# Mutating a nanobody against a PIN domain protein

How does a binder hold a surface where greasy and charged side chains lie side by side? Covering the hydrocarbon is usually favorable, but a polar group that loses its water needs a new partner in return. This site, which is largely helical with adjoining loops and strands, poses both demands at once. It belongs to a PIN domain-containing protein from Campylobacterota, and the sequence used may be one domain of that protein.

Target: MVIDTDTMSYYLRGVESVKEHFIKHQNELASTTINYAEIIYGLTKRDNKKYLPKVEMIFENIKIYDFDKKSATVFATLKVEMQTKGIIVADMDLMIASIAIANGEKIISNNIKHFSKIEKLDVESWVRNV

Starting nanobody (VHH): QVQLVESGGGLVQAGGTLKLSCAASGSISIMSSLAWYRQAPGKQRELVASILINGDTYYADSVKGRFTISKDNAENTLYLRMNSLKPEDTAVYYCKAFRRRGDSKAEYWGQGTQVTVSS

Folding the sequences together gives this model.
């Protein structure tokens, strides 16, 4: 399962429902280099580099998918499909979704509104009761 | 290869306490996760508790508040302290270590130790 940037951020902040699911499923977790870039950007922008060692420890202990040629092919097809349907999704979200689809992974995200527009994508949230 | 050997199991009365140990033949400080599982007769093996490399812990609802997972990296030993034991805790308890580095993963299991809780 691919952990989206928002879910990773909730884990880092100690959100209890996310923490329990994250730890329980540790051996099945993945993320992407796109998610890594978003997290590092956020830490750099806010001058919060004190969290960098914790982020690196997490990313060293999960599967990390690159945006490779297979994922890029899925992305191109998916982007044309979305455009044909008049559905607008940010390119970074499409890249993350394409990586998940290309690798047979579901996405764990609280950004259901964006990812649910992508029919081929299995999306789940670990944030309860909001 | 890492070998895991559980000890500290036995017979105990309900309400009692046991401390399980899992001795590793190699470093546990590099393990992505360490865990205790249990299997009662006729049931599937279930996760009891886990501890991640960063120290974060998880407990199954059935043991939360009664069991404590801990590790000693210097002694290469994983522990499970079990308080307020119930007959339902009767099972073989297994130690597991898991390591992921990029595309490589390794999983190690102990042989198990019997815990029997009499009423």

Every structure and outcome here is a computational prediction, and none comes from an experiment. Residues are numbered sequentially along each chain, without an antibody numbering scheme.

At the start, the nanobody's CDR1 loop meets target N27 and N61. CDR2 lies across target Y11, K19, I23 and M57, while CDR3 reaches target N27 and the stretch from N61 to K63. Each design is made from the best design so far and compared with it. Mutations are always in the nanobody.

Design 1. D103W replaces a CDR3 aspartate that forms a salt bridge with target K63. The design is predicted to bind more weakly and is set aside. The tryptophan lies against target K63 and Y65, but it cannot balance the lysine's charge, and binder R100 now sits close to that like charge. Added surface apparently fails to pay for the lost ion pair.

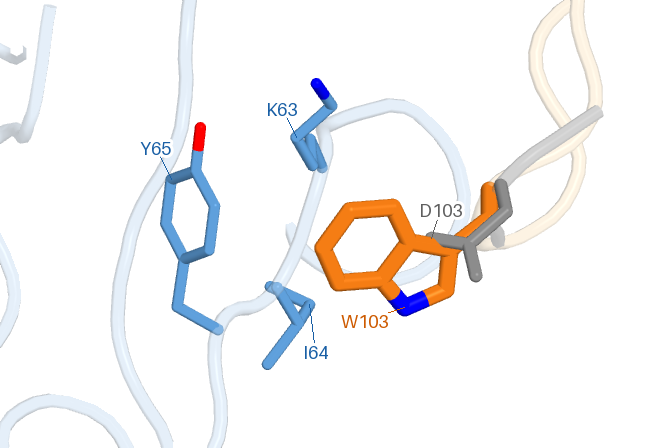
D103W near target K63, I64 and Y65, with the old side chain in gray, the new one in orange and target residues in blue, as in all the close-ups. These views use one predicted model apiece and draw its polar contacts as dashes; some don't hold up in repeat predictions, and the text doesn't count them.

Design 2. R100S shortens a CDR3 arginine that rests along target N61, I62 and K63. Predicted binding is reduced. Serine only grazes that stretch, and although binder K105 and E107 gain hydrogen bonds to target N27, binder S33 loses its own. The arginine's reach probably matters, since its long side chain covers surface that serine cannot.

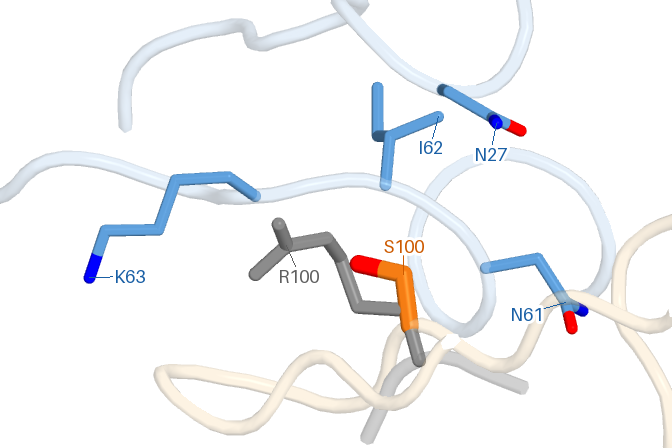
R100S with target N27, N61, I62 and K63.

Design 3. N54F/F98Y changes a CDR2 asparagine that hydrogen-bonds to target Y11 and a CDR3 phenylalanine that leans on target N27. Together they are predicted to impair binding. F54 contacts target Y11, M57, I58 and N61 but gives up the hydrogen bond, while Y98 stays against N27. Binder S33 switches from target N27 to Q26, and binder Y58 loses touch with target K24. The missing bond to Y11 may contribute, but the two mutations cannot be judged separately.

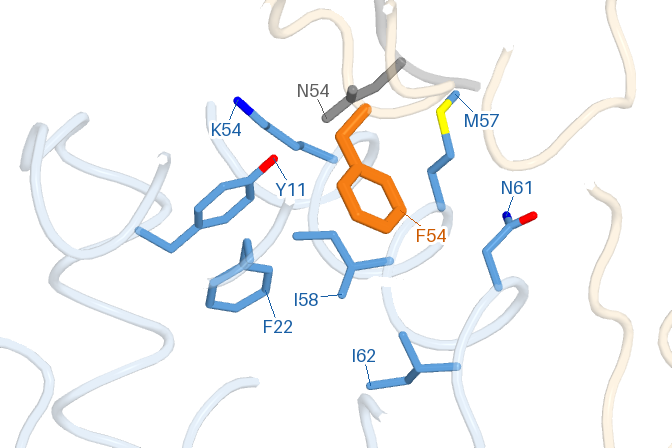
N54F among target Y11, K54, M57, I58 and N61.

Design 4. N54L/Y58R/F98L alters the same two positions, the partners of target Y11 and N27, along with a CDR2 tyrosine that covers target I23 and K24. This combination is predicted to be very harmful. No reliable binding pose emerges, so there are no new contacts to read. Losing two aromatic rings and a hydrogen-bonding amide may be too much, and an arginine near target K24 could add repulsion.

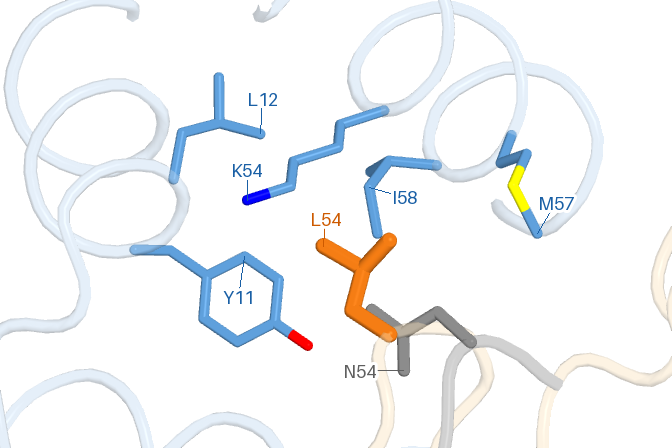
N54L with target Y11, L12, K54, M57 and I58.

Design 5. I53S puts a small polar residue in place of the CDR2 isoleucine that touches target M57. The nanobody is predicted to bind more weakly. Serine finds a hydrogen bond to target N61 but leaves the methionine. A hydrogen bond at a protein surface competes with water, so it may be worth less than the nonpolar contact it replaces.

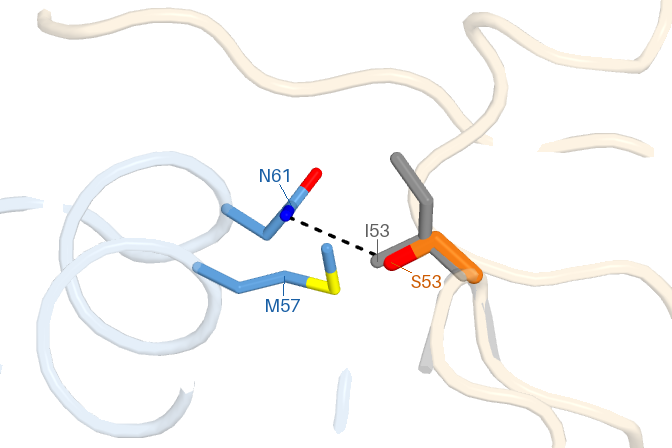
I53S beside target M57 and N61.

Design 6. D56S changes a CDR2 aspartate that hydrogen-bonds to target Y11, forms a salt bridge with K19, and lies against K19 and I23. Predicted binding is sharply reduced, and the nanobody's placement becomes uncertain. Because this is a single mutation, the loss can be assigned to position 56. Serine is shorter and neutral, and presumably cannot serve a tyrosine hydroxyl and a lysine together as a carboxylate can.

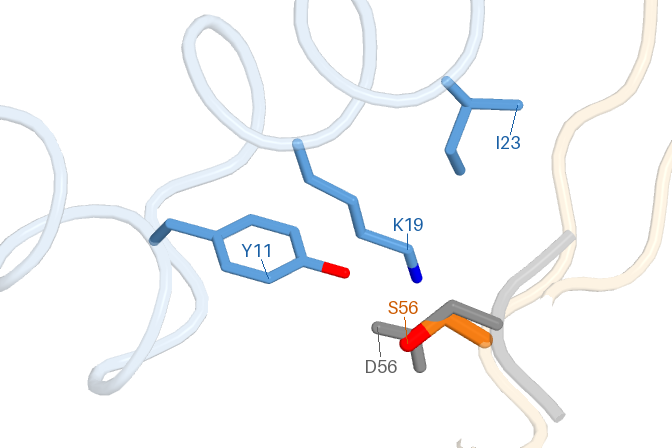
D56S with target Y11, K19 and I23.

Design 7. T57H/Y58M/R100D changes a CDR2 threonine that just brushes target I23, the tyrosine over I23 and K24, and the arginine along N61 to K63. The trio is predicted to impair binding severely, and it yields no dependable complex. Shortening R100 was already unfavorable in design 2, so the aspartate is a reasonable suspect, though either CDR2 mutation could add to the loss.

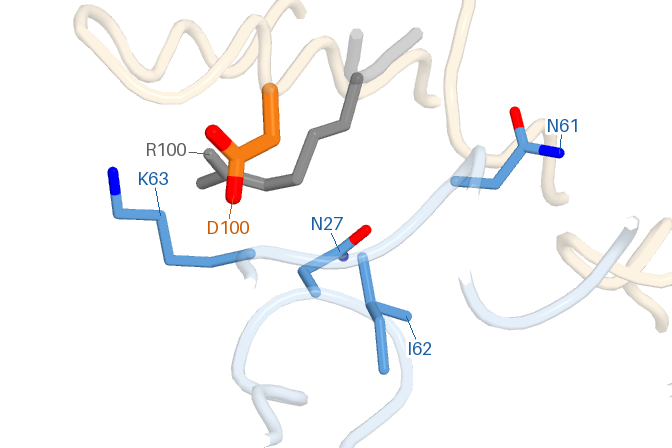
R100D with target N27, N61, I62 and K63.

Design 8. S32L/D56A replaces a CDR1 serine that hydrogen-bonds to target N61, together with the aspartate that engages Y11 and K19. The design is predicted to bind far more weakly, with no well-defined pose. In light of design 6, removing the carboxylate could explain this alone, so we learn little about leucine at position 32.

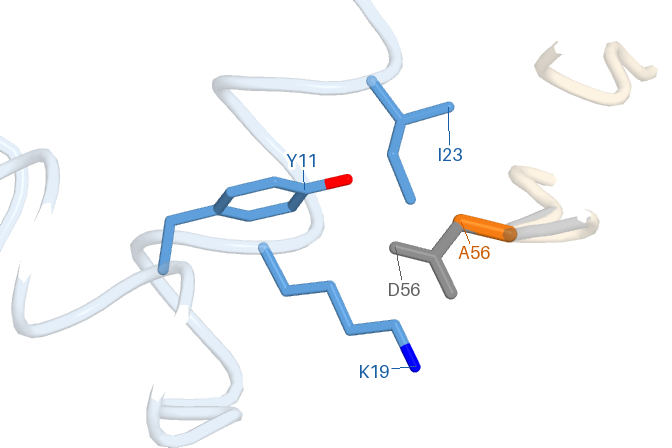
D56A near target Y11, K19 and I23, with the variant laid onto the earlier design's pose.

Design 9. S32T/D56N makes gentler substitutions at those partners of target N61, Y11 and K19. Threonine keeps a hydroxyl, and asparagine keeps nearly the shape of aspartate. Predicted binding is again greatly reduced, and the model cannot place the nanobody with confidence. This suggests that position 56 needs the charge as well as the shape, although S32T prevents a clean test.

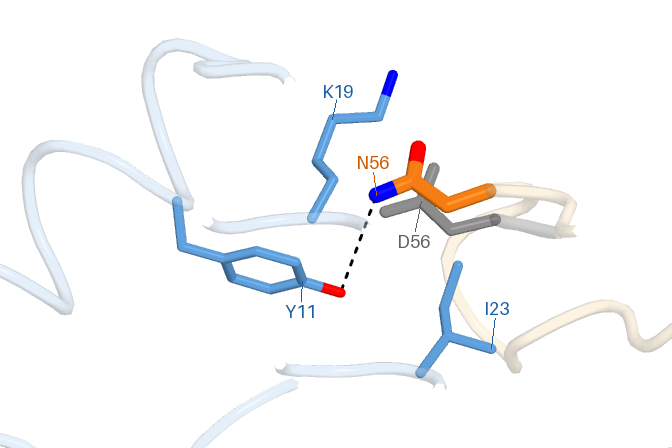
D56N beside target Y11, K19 and I23.

Design 10. L34V/I53K changes a CDR1 leucine with no consistent target contact and the isoleucine against target M57. Predicted binding is essentially unchanged, so the starting nanobody remains the best design so far. V34 also stays clear of the target, and K53 makes only glancing contact with M57 and N61. Lysine's hydrocarbon stem might substitute for isoleucine better than serine does, but the contacts do not really explain the difference from design 5.

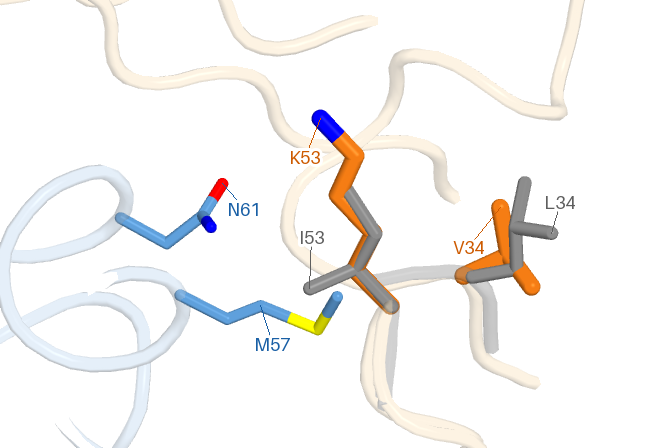
I53K and L34V, with target M57 and N61.

Design 11. S33G/Y58W/R101K removes the CDR1 hydroxyl that bonds to target N27, enlarges the ring over I23 and K24, and swaps a CDR3 arginine that has no regular target partner. The set is predicted to be strongly harmful, and no trustworthy pose is found. Tryptophan may fit poorly where tyrosine sat. Every design that changes Y58 up to here has fared badly, but each carries other mutations too.

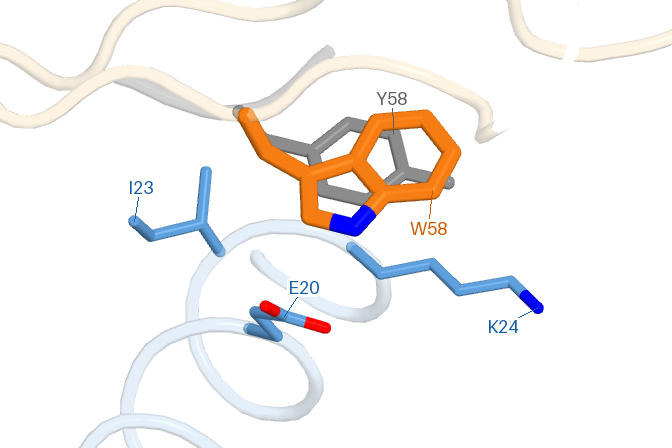
Y58W with target E20, I23 and K24.

Design 12. N54V/D56M puts hydrophobic side chains at both CDR2 positions that hydrogen-bond to target Y11, one of which also pairs with K19. The nanobody is predicted to bind much more weakly, and its position on the target is unresolved. Neither side chain can properly replace those polar interactions. As before, the loss of D56 may be explanation enough.

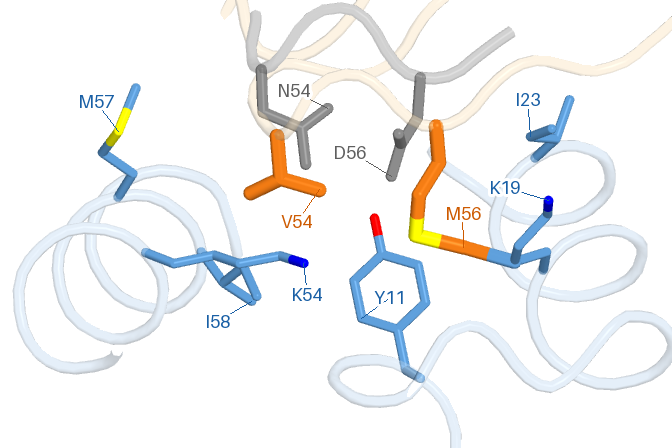
D56M and N54V with target Y11, K19, I23, K54, M57 and I58.

Design 13. F98W enlarges the CDR3 ring that rests on target N27. The mutation is predicted to be harmful, though less so than those in the preceding design. No convincing pose is available to show why. One possibility is that the space beside the target's Q26 and N27 loop accommodates a single ring better than a double one.

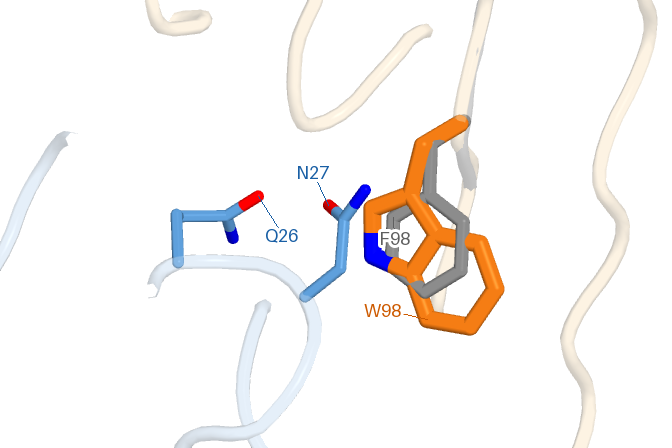
F98W next to target Q26 and N27.

Design 14. S32F/S33G replaces both CDR1 serines, which hydrogen-bond to target N61 and N27 respectively. The pair is predicted to improve binding, and this becomes the best design so far. F32 reaches target L29, M57, N61 and I62, while G33 only skims Q26. Elsewhere, binder L52 gains contact with target F22, and binder E107 bonds to N27. The ring probably fills a largely nonpolar patch that serine was too small to cover, although the glycine's share is not isolated.

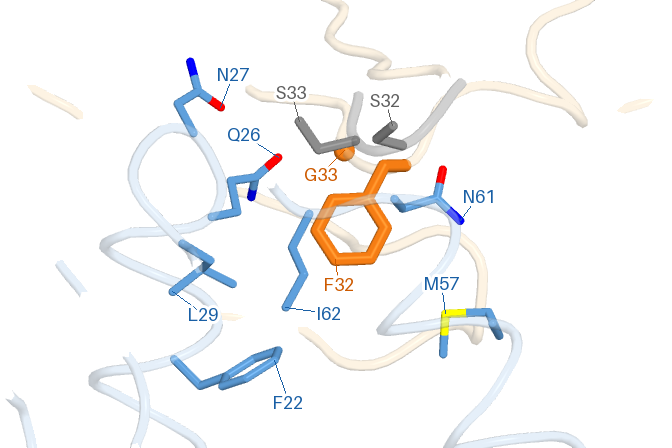
S32F and S33G with target F22, Q26, N27, L29, M57, N61 and I62.

Design 15. D56S is now made in the S32F/S33G background, where the aspartate still hydrogen-bonds to target Y11 and touches K19 and I23, but shows no salt bridge. Predicted binding is drastically reduced, with no settled pose. The altered CDR1 does not make D56 dispensable. Its value seems to go beyond one particular ion pair, and may include accepting the bond from Y11 and complementing a lysine-rich neighborhood.

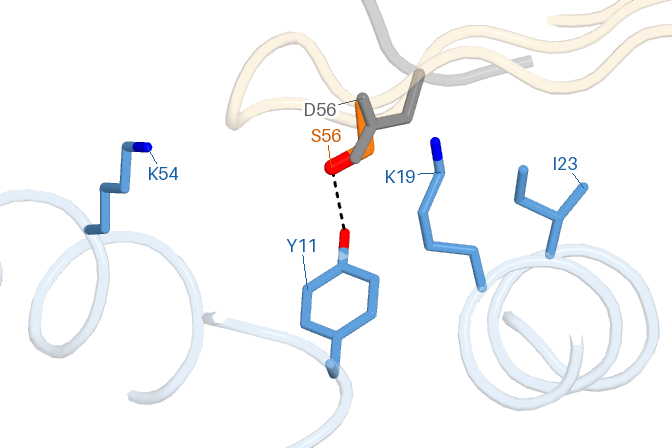
D56S with target Y11, K19, I23 and K54.

Design 16. N54Q adds one methylene to an asparagine that, in the best design so far, touches target M57 and no longer bonds to Y11. The design is predicted to bind more tightly, and the mutation is carried forward. Q54 hydrogen-bonds to target Y11 and lies against target K54, while binder F32 loses its contact with M57. The extra length probably brings the amide back within reach of the tyrosine. The phenylalanine, leucine and valine tried here offer no such group, though each came with other mutations.

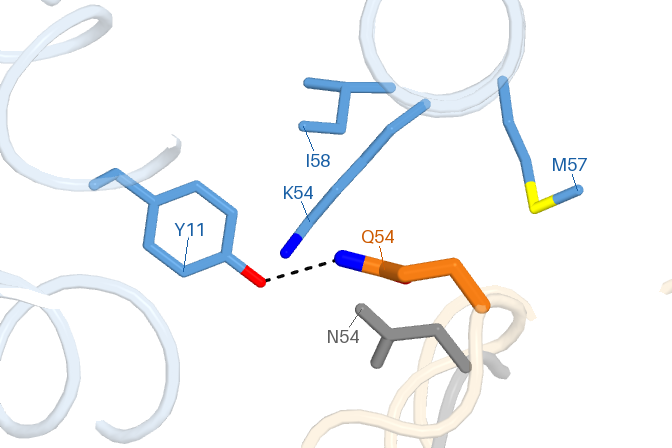
N54Q with target Y11, K54, M57 and I58.

Design 17. F32L/D103S shrinks the ring that now contacts target Q26, L29, N61 and I62, and removes the salt bridge to K63. This is predicted to impair binding greatly, and no credible pose remains. Both mutations take away interactions that earlier designs suggest are useful, but how the loss divides between them is unknown.

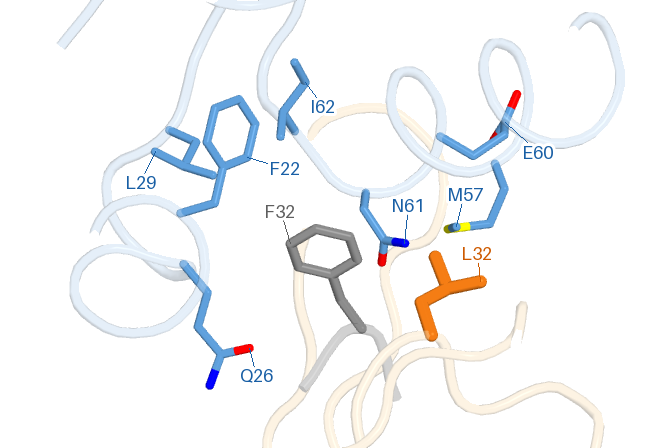
F32L with target Q26, L29, N61 and I62 among the surrounding residues.

Design 18. G33S/S104Y/E107T restores serine where glycine lightly touches target Q26, changes a CDR3 serine with no lasting target contact, and replaces the glutamate that bonds to N27. Predicted binding is improved, and all three mutations are kept. S33 hydrogen-bonds to target Q26, whereas neither Y104 nor T107 holds a target contact. Nearby contacts shift too: binder L52 trades target F22 for Y11 and K19, binder L47 moves from K24 to I23, and binder S50 loses a bond to Q26. The new bond from S33 is a plausible contributor, but indirect effects of the other two mutations cannot be excluded.

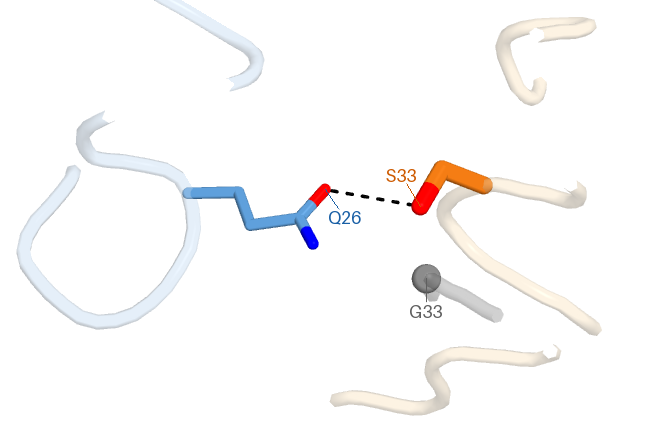
G33S beside target Q26.

Design 18 is the best overall. It differs from the start by S32F/N54Q/S104Y/E107T, with position 33 back at its original serine. It is predicted to bind far more tightly than the starting nanobody, and its interface is modelled with confidence.

Final nanobody: QVQLVESGGGLVQAGGTLKLSCAASGSISIMFSLAWYRQAPGKQRELVASILIQGDTYYADSVKGRFTISKDNAENTLYLRMNSLKPEDTAVYYCKAFRRRGDYKATYWGQGTQVTVSS

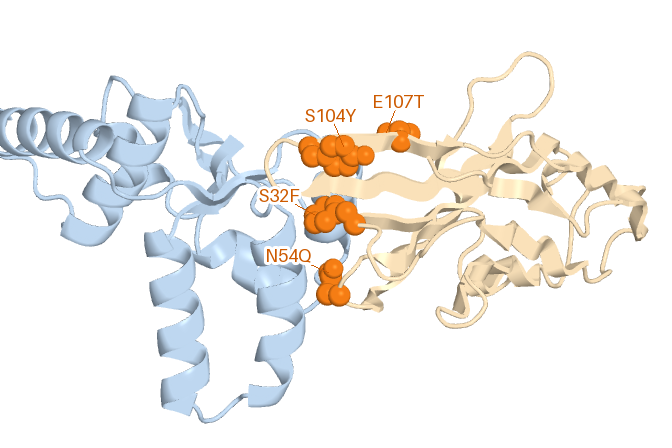
The final complex, with the target in pale blue, the nanobody in pale orange and the side chains that differ from the start as orange spheres.

For this target, the predictions favor nonpolar contacts flanked by well-placed polar partners. In CDR1, they favor a phenylalanine at 32 over target L29, N61 and I62, with a serine at 33 to bond to Q26. In CDR2, they favor an amide at 54 long enough to reach target Y11 and, most clearly, an aspartate at 56. That aspartate pairs with target K19 at the start and with target K54 in the final model, so its charge may matter more than its exact partner. Binder L52 and Y58 cover target I23, and Y58 also bonds to E20, though neither is tested alone. Position 53, beside target M57, appears to want some hydrocarbon.

In CDR3, the predictions favor keeping F98 against target Q26 and N27, an acidic residue at 103 for K63, and a long arginine at 100, which in the final model bonds to the backbone of target Q26, L29 and N61. They argue against neutralizing D56, cutting I53 or R100 down to serine, and putting tryptophan at 98 or 103. Extra bulk appears useful where it covers a nonpolar patch, and costly where it displaces a charged partner of one of the target's lysines.